# Side-chain replacements in a minibinder against a split barrel protein

The target is the FMN-binding split barrel domain-containing general stress protein from Hyphomicrobiales, possibly a single domain of it: MSNDDTRDQDRVWDLMKKIGFAMLVTRDGDRLRARPMSAYLARDENMVYFLTDARHHKDEEIARSPQVNLSFADASSQKYVSITGTAAISNDRGKIRELFTTTAKAWWDSAEDPNIRLLRITPDDAEFWDSPGTVVSYVKMAAAAVTGTRPDVGDNRKVAM

The starting design is a 77-residue minibinder: GEELKKELKDFLKSFGGLFSPNSVKFLLKNATDKQISDFLNKAKNYKDDIEMVVLYYAAFFTSVAKNVDPEAFKEFF

Co-folded model of the target and the binder:
């Protein structure tokens, strides 16, 4: 992995941390659904986590169609990140307890609530803008998860999966 | 104003349920006219580009969410 790739990956993680909120886009049959979620960023694991509720029909969307998008954006600073990722639902109670924060108490009384599920997202690749009026930058986030074909447009290219 | 909120509702509705009702309600209650206008002026140029509309919606949501009390945020999420 090149120094440029490592720098771009670090920049993506920094932008996600600064922005904080993401729109999670999932597939529900032949339709797309988007909702805001607060991300738990695990840079050292190369993972983005969310806590979710097993009783929600929306979580079944992910189980059937694990390819997702995460959109982090802050208009005031003109910072934008679009992540293509692979999602999985888990009942890892240790990780749920680790991630359970005061914010999660708005939704569940304790980390032991049996309805809490871990949504685990492996970022596969990202497109980002970190300055007003700049071109889109692309970076692969997971070496083993490259699944798309790049358009042939140099460093300014946008890659669809 | 009420005119701008109606324009926002109509624009978001044109995406066939893409945007969660709770996020739309949150924005309608808490966004300023400037925030709504800024979003609409940008997103209308990309109505056939779902990725860009979602990015602009995310930016709109984040700007509104950063300026509300956590208790107001909790009502919707």
């Amino acid at each position: 992995m090149s120094n440029d790739d490592t720098r771009d990956q670090d920049r993506v993680w920094d932008l996600m941390k600064k922005i904080g909120f993401a729109m999670l886009v999932t597939r529900d049959g032949d339709r797309l659904r988007a909702r805001p979620m607060s991300a738990y960023l695990a840079r050292d694991e190369n993972m983005v986590y969310f806590l979710t509720d097993a009783r929600h029909h929306k979580d079944e969307e992910i189980a059937r169609s694990p390819q997702v998008n995460l959109s982090f954006a802050d208009a005031s600073s003109q910072k934008y990140v679009s992540i293509t990722g692979t999602a999985a639902i888990s009942n890892d109670r240790g990780k749920i307890r680790e991630l359970f924060t005061t914010t999660a108490k708005a939704w569940w009384d304790s980390a032991e609530d049996p309805n809490i599920r871990l949504l685990r997202i492996t970022p596969d690749d990202a497109e980002f803008w970190d300055s007003p009026g700049t071109v889109v930058s692309y970076v692969k986030m997971a070496a083993a998860a490259v699944t798309g074909t790049r358009p042939d447009v140099g460093d300014n290219r946008k890659v669809a999966m | 104003g009420e005119e701008l909120k109606k324009e926002l509702k109509d624009f978001l509705k044109s995406f066939g349920g893409l945007f969660s009702p709770n996020s739309v309600k949150f924005l309608l209650k808490n966004a300023t006219d400037k925030q709504i206008s800024d979003f609409l002026n940008k997103a209308k140029n990309y109505k056939d580009d779902i990725e860009m509309v979602v990015l602009y919606y995310a930016a709109f949501f984040t700007s509104v969410a950063k300026n509300v009390d956590p208790e107001a945020f909790k009502e919707f999420f």

The site lies mostly on the target's β-strands. Binder helix 4 rests against target F21, M23, S71, A73, S82 and W129, while a binder loop spanning positions 16 to 20 runs beside target R31 to R35. The binder's C-terminal region reaches target F21, P36, A106 and W107.

All structures and changes in binding described here are computed rather than measured. Each trial makes one or more replacements in the binder and is compared with the parent sequence, the best design up to that point.

## Trial 1: A58M

Following A58M, the target is predicted to be bound less well than by the parent sequence. Binder A58, in helix 4, packs against target M23 and S71. Methionine reaches target F21, A22, M23 and A73, but the binder shifts: its F61 and A65 lose target F21, and its K74 loses target A106. The longer side chain probably fits only by displacing the binder. Alanine stays.

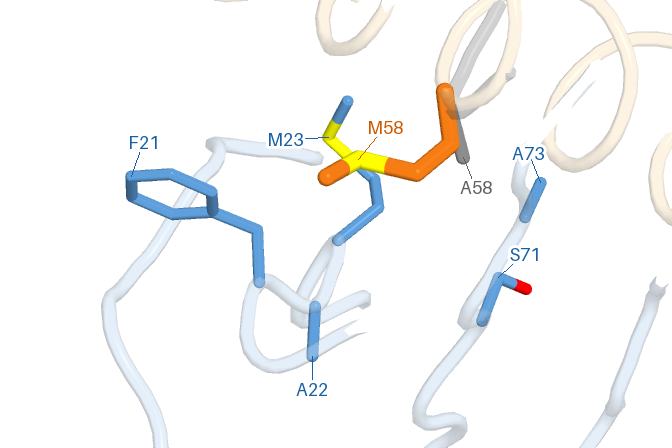
A58M near target F21, M23, S71 and A73, with the old side chain gray, the new one orange and target residues blue. Each close-up shows one of several predicted models, with close polar atoms joined by dashes; the description keeps to bonds found in a majority of the models.

## Trial 2: F19A

With F19A, binding is expected to decrease sharply relative to the parent sequence. Binder F19 only grazes target A34, and alanine makes no lasting contact. Although binder F61 gains target M23, the loop suffers: binder G16 loses its backbone hydrogen bond to target R31, and binder L18 leaves target L32 and R33. The ring may hold the loop in shape for its neighbours, and it is retained.

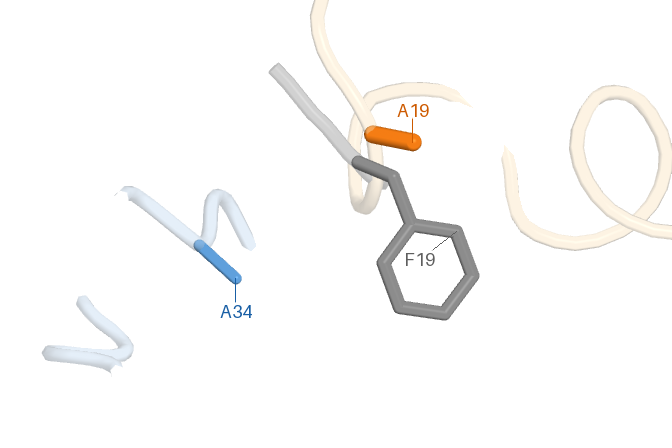
F19A beside target A34.

## Trial 3: L18R

The predicted outcome for L18R, against the parent sequence, is a large loss. Binder L18 packs along target L32, R33 and A34 and makes a backbone hydrogen bond with A34. The arginine variant cannot be placed reliably on the target. A positive charge plausibly suits neither this nonpolar packing nor the nearby target arginines, and leucine remains.

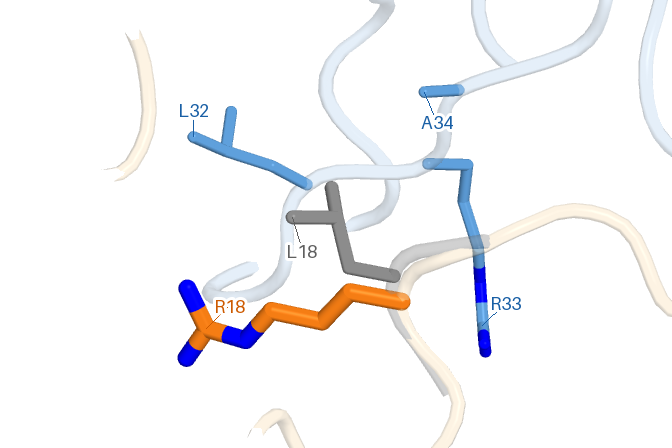
L18R near target L32, R33 and A34, with the variant laid onto the earlier design's pose.

## Trial 4: T62N

T62N is predicted to reinforce the interaction. At this helix 4 position, threonine and asparagine both hydrogen-bond to the backbone of target A73. Elsewhere, binder F61 gains target M23 while binder A65 loses target F21. The amide may offer better hydrogen-bond geometry, though the contacts do not settle the cause. The variant becomes the parent sequence.

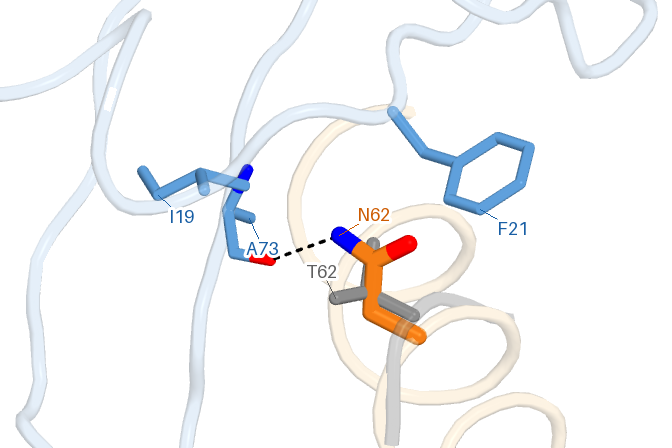
T62N with target I19, F21 and A73.

## Trial 5: V54N

Following V54N, the target is expected to be bound far less well than by the parent sequence. Binder V54, in helix 4, packs against target M23 and V25. Asparagine trades this for a hydrogen bond to target S71, while binder F61 loses target M23 and binder F77 loses target W107. The polar bond apparently cannot repay the lost hydrophobic packing, so valine stays.

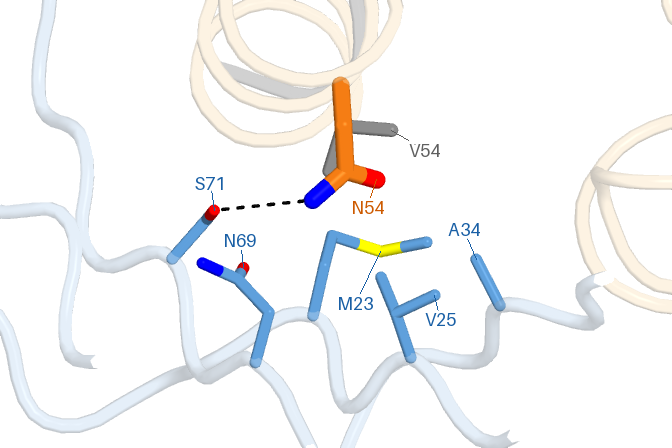
V54N among target M23, V25 and S71.

## Trial 6: V54W

Once V54W is introduced, predicted binding falls far below that of the parent sequence. Valine's packing on target M23 and V25 gives way to a model with no dependable binding arrangement. Tryptophan is hydrophobic but probably too bulky here. Together with V54N, this suggests that both size and polarity matter, and valine is again kept.

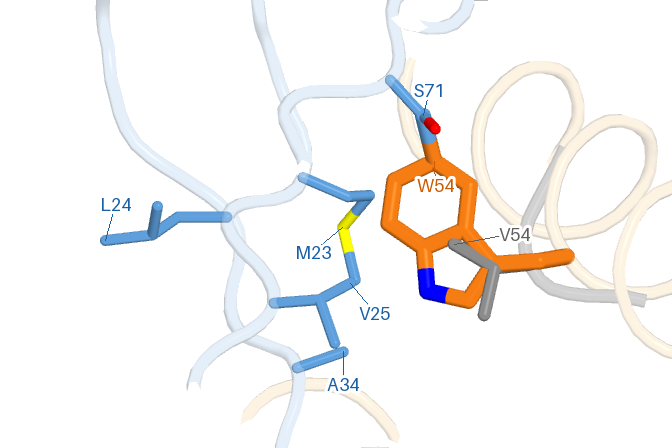
V54W near target M23, V25, A34 and S71.

## Trial 7: E51Q

The computed outcome for E51Q, compared with the parent sequence, is a gain. Binder E51, in helix 4, packs against and hydrogen-bonds to target S82, but lies close to the like charge of target E127. Glutamine keeps both S82 contacts and adds a hydrogen bond to E127. A neutral amide of similar shape likely turns repulsion into attraction. E51Q joins T62N in the parent sequence.

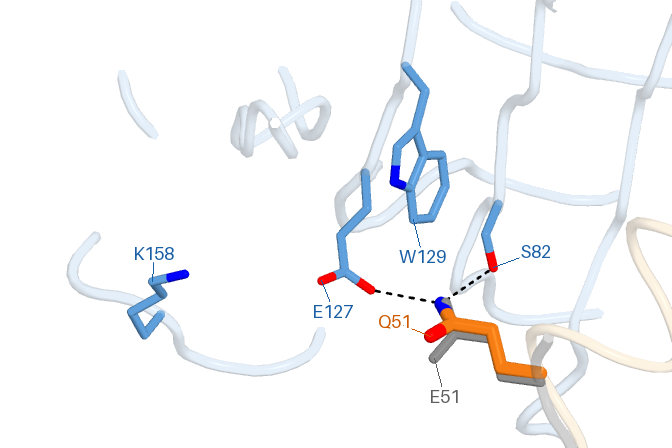
E51Q with target S82, E127, W129 and K158.

## Trial 8: V54Y, A58F and F73V

Together, V54Y, A58F and F73V severely undermine the predicted interaction. In the parent sequence, binder V54 and A58 both touch target M23, and binder F73, in helix 5, touches target F21. The variant has no trustworthy placement. Crowding by two new rings would fit the earlier trials, but the effect of shrinking binder F73 cannot be separated from it. None is kept.

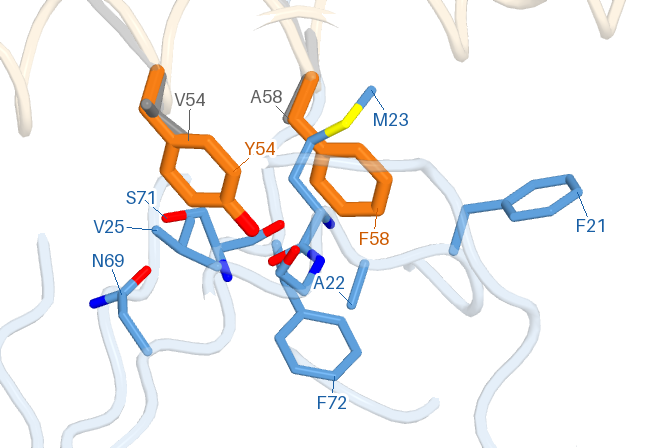
A58F and V54Y near target F21, M23, V25 and S71, with the variant laid onto the earlier design's pose.

## Trial 9: S20W, V54S and A59I

Following S20W, V54S and A59I, the target is predicted to be bound much more weakly than by the parent sequence. Binder S20 makes a backbone hydrogen bond with target A34 and packs against target R35, binder V54 touches target M23, and binder A59 touches target A73 and A75. The variant's position on the target is uncertain. Added bulk at 20 or 59, or polarity at 54, could each be responsible, and all are discarded.

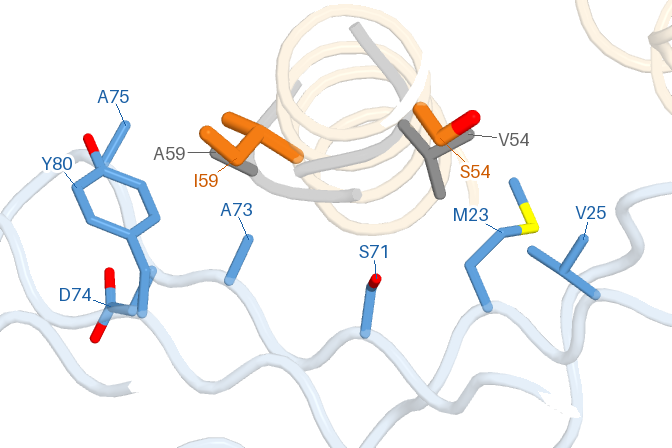
A59I and V54S near target M23, V25, A73 and A75.

## Trial 10: G17N, I50V and L55M

With G17N, I50V and L55M, binding is expected to stay about level with the parent sequence. Binder N17 gains a backbone hydrogen bond to target R33, and position 50 still only brushes target L32. Binder M55 keeps leucine's contacts with target S71, Y80, S82 and W129 and adds target A73. However, binder Q51 and Y56 lose their packing on target S82 and Y80, respectively. Gains and losses may cancel, and the parent sequence stands.

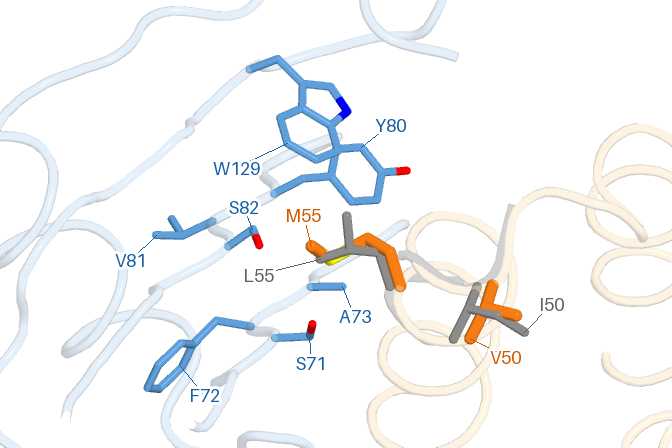
L55M and I50V, with target S71, A73, Y80, S82 and W129.

## Trial 11: A59G

The predicted outcome for A59G, against the parent sequence, is a wash. Binder A59, in helix 4, packs against target A73 and A75, which glycine scarcely reaches. The methyl group seems to contribute little, and the replacement is not adopted on this result.

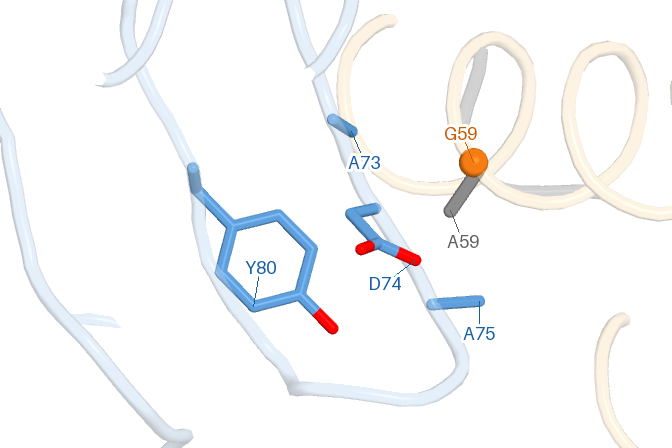
A59G beside target A73, D74, A75 and Y80.

## Trial 12: L18M, Y46E and A59G

With L18M, Y46E and A59G, the modelled interaction is reinforced. Binder M18 keeps the packing on target L32 and R33 and the backbone hydrogen bond with target A34, though it no longer packs on A34. Binder position 46, in helix 3, has no persistent target contact before or after, and G59 again only skims target A73 and A75.

Since A59G alone makes little difference, the gain probably involves L18M, Y46E or the combination, but the contacts do not explain it. All three enter the parent sequence.

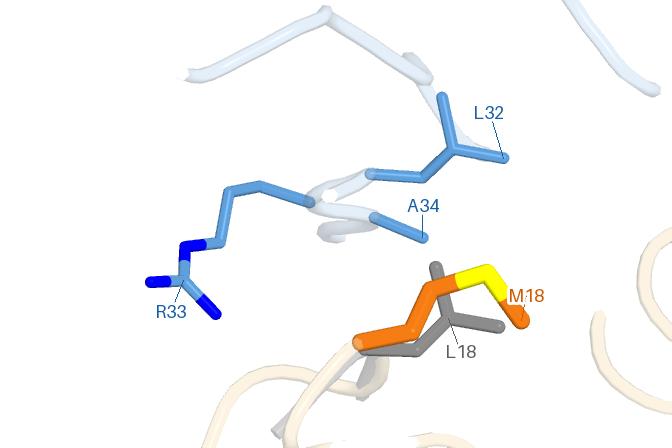
L18M along target L32, R33 and A34.

## Trial 13: A58W

Following A58W, the target is predicted to be bound far more weakly than by the parent sequence. Binder A58 fits against target M23 and S71, whereas the tryptophan variant yields no credible complex. Every enlargement tried here has fared worse, suggesting that helix 4 lies too close to the sheet for a large side chain. Alanine is retained.

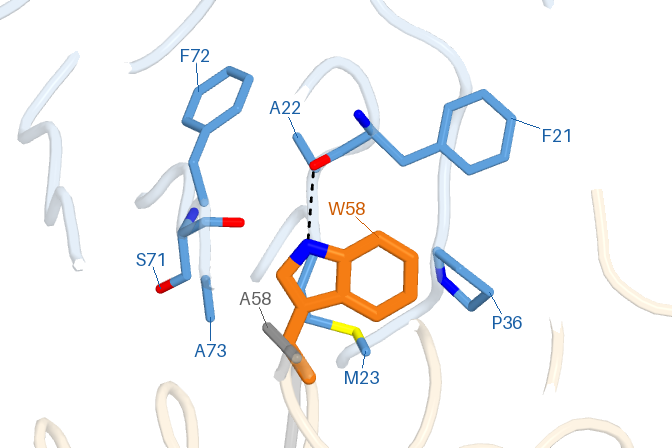
A58W among target F21, M23, S71 and A73.

## Trial 14: S20K

Once S20K is made, binding is expected to remain roughly that of the parent sequence. Lysine still packs against target R35 but brings a like charge near it, and the backbone hydrogen bond with target A34 disappears. Binder S23 also loses target P36, and binder F73 loses target F21. The contacts do not explain why this costs so little. Serine stays.

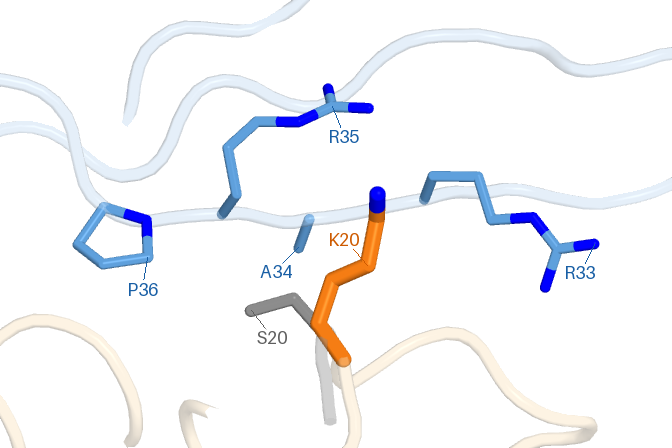
S20K beside target R33, A34, R35 and P36.

## Trial 15: S20E, F61L and K66F

The predicted outcome for S20E, F61L and K66F, relative to the parent sequence, is a large loss. Binder E20 preserves serine's contacts with target A34 and R35. In helix 4, L61 keeps target P36 but exchanges target M23 for F21, while F66 gives up lysine's salt bridge with target D74 and finds no stable partner.

Binder V54, N62 and F76 gain packing on target M23, F21 and P36, respectively, evidently without compensating. The lost salt bridge and the smaller residue at 61 are plausible causes, but neither is tested alone. The set is dropped.

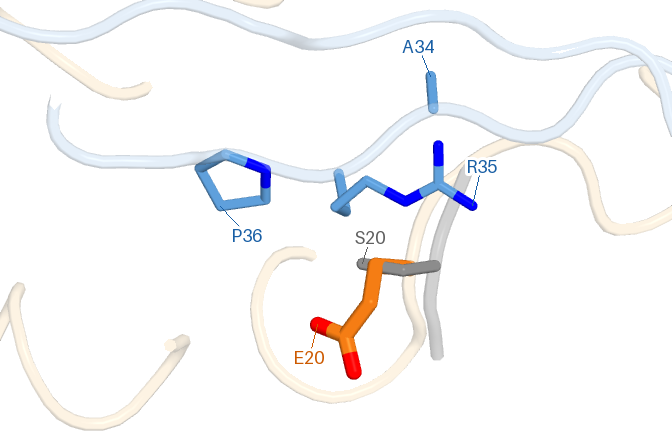
S20E beside target A34, R35 and P36.

## Trial 16: L55R

L55R is predicted to undermine the interaction severely. Binder L55, in helix 4, nestles among target S71, Y80, S82 and W129, and with arginine no reliable placement emerges. Burying a long, charged side chain in this partly aromatic patch is probably costly. Leucine remains.

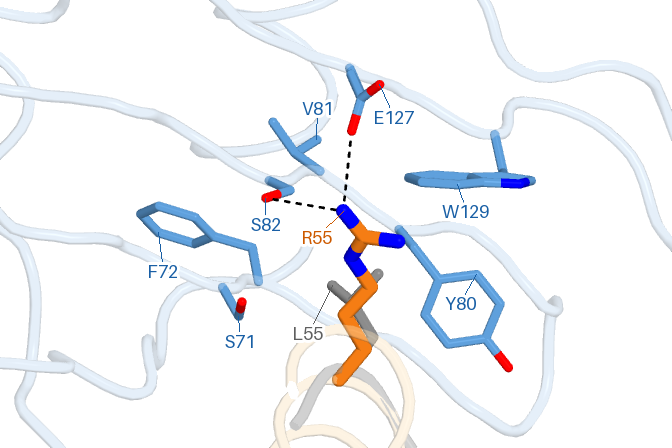
L55R near target S71, Y80, S82, E127 and W129.

## Trial 17: L55V

Following L55V, the target is expected to be bound less well than by the parent sequence. Valine keeps leucine's contacts with target Y80 and W129 but loses target S71 and S82. As methionine is tolerated in combination, the position appears to need nonpolar character and enough length to span the patch. Leucine is kept.

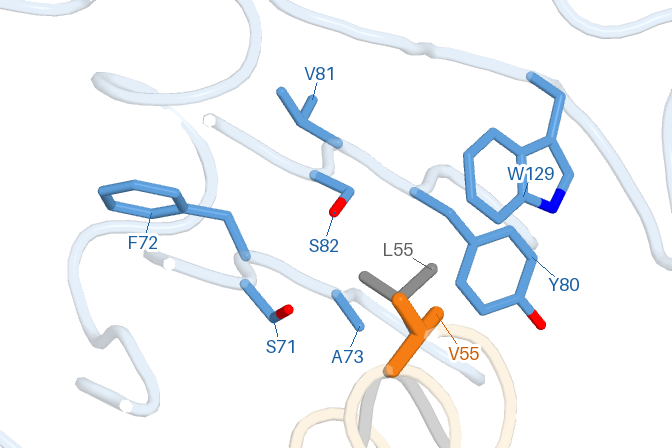
L55V among target S71, Y80, S82 and W129.

## Trial 18: F77W

With F77W, predicted binding stays about level with the parent sequence. The binder's terminal F77 packs against target P36 and W107. Tryptophan keeps W107 but exchanges P36 for target M37, T52 and K58. The chain end may be mobile enough to accommodate either ring, and the parent sequence is unchanged.

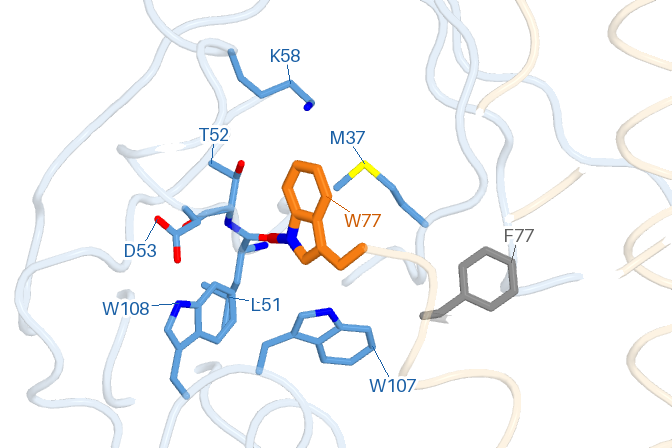
F77W near target M37, T52, K58 and W107, with the old binder laid onto the new pose.

## The resulting design

The best design, from trial 12, carries L18M, Y46E, E51Q, A59G and T62N: GEELKKELKDFLKSFGGMFSPNSVKFLLKNATDKQISDFLNKAKNEKDDIQMVVLYYAGFFNSVAKNVDPEAFKEFF

It is predicted to bind far better than the starting design, and its interface is modelled with confidence.

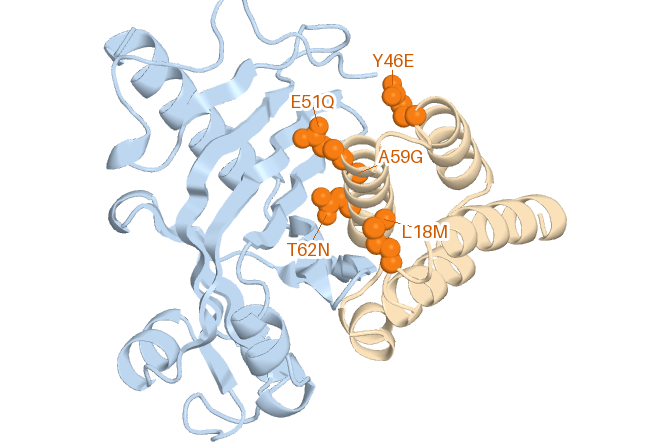
The final complex, with the target pale blue, the binder pale orange and side chains that differ from the start as orange spheres.

## What this target wants from a binder

The predictions favor a closely fitted helix 4. On the binder, this means compact, nonpolar valine at 54, alanine at 58 facing target M23 and S71, and leucine, or perhaps methionine, at 55 against target Y80 and W129. They also favor neutral amides: glutamine at 51 for target S82 and E127, and asparagine at 62 for the backbone of target A73. Binder F61 and the salt bridge from binder K66 to target D74 are prudent to keep, although the evidence for them is joint.

In the binder loop, the predictions favor methionine or leucine at 18 against target L32 and R33, supported by phenylalanine at 19. Binder positions 20, 59 and 77 allow some variation.

They disfavor bulk at binder positions 54 and 58, a polar residue at 54, arginine at 18 or 55, shortening at 19 or 55, and a negative charge beside target E127.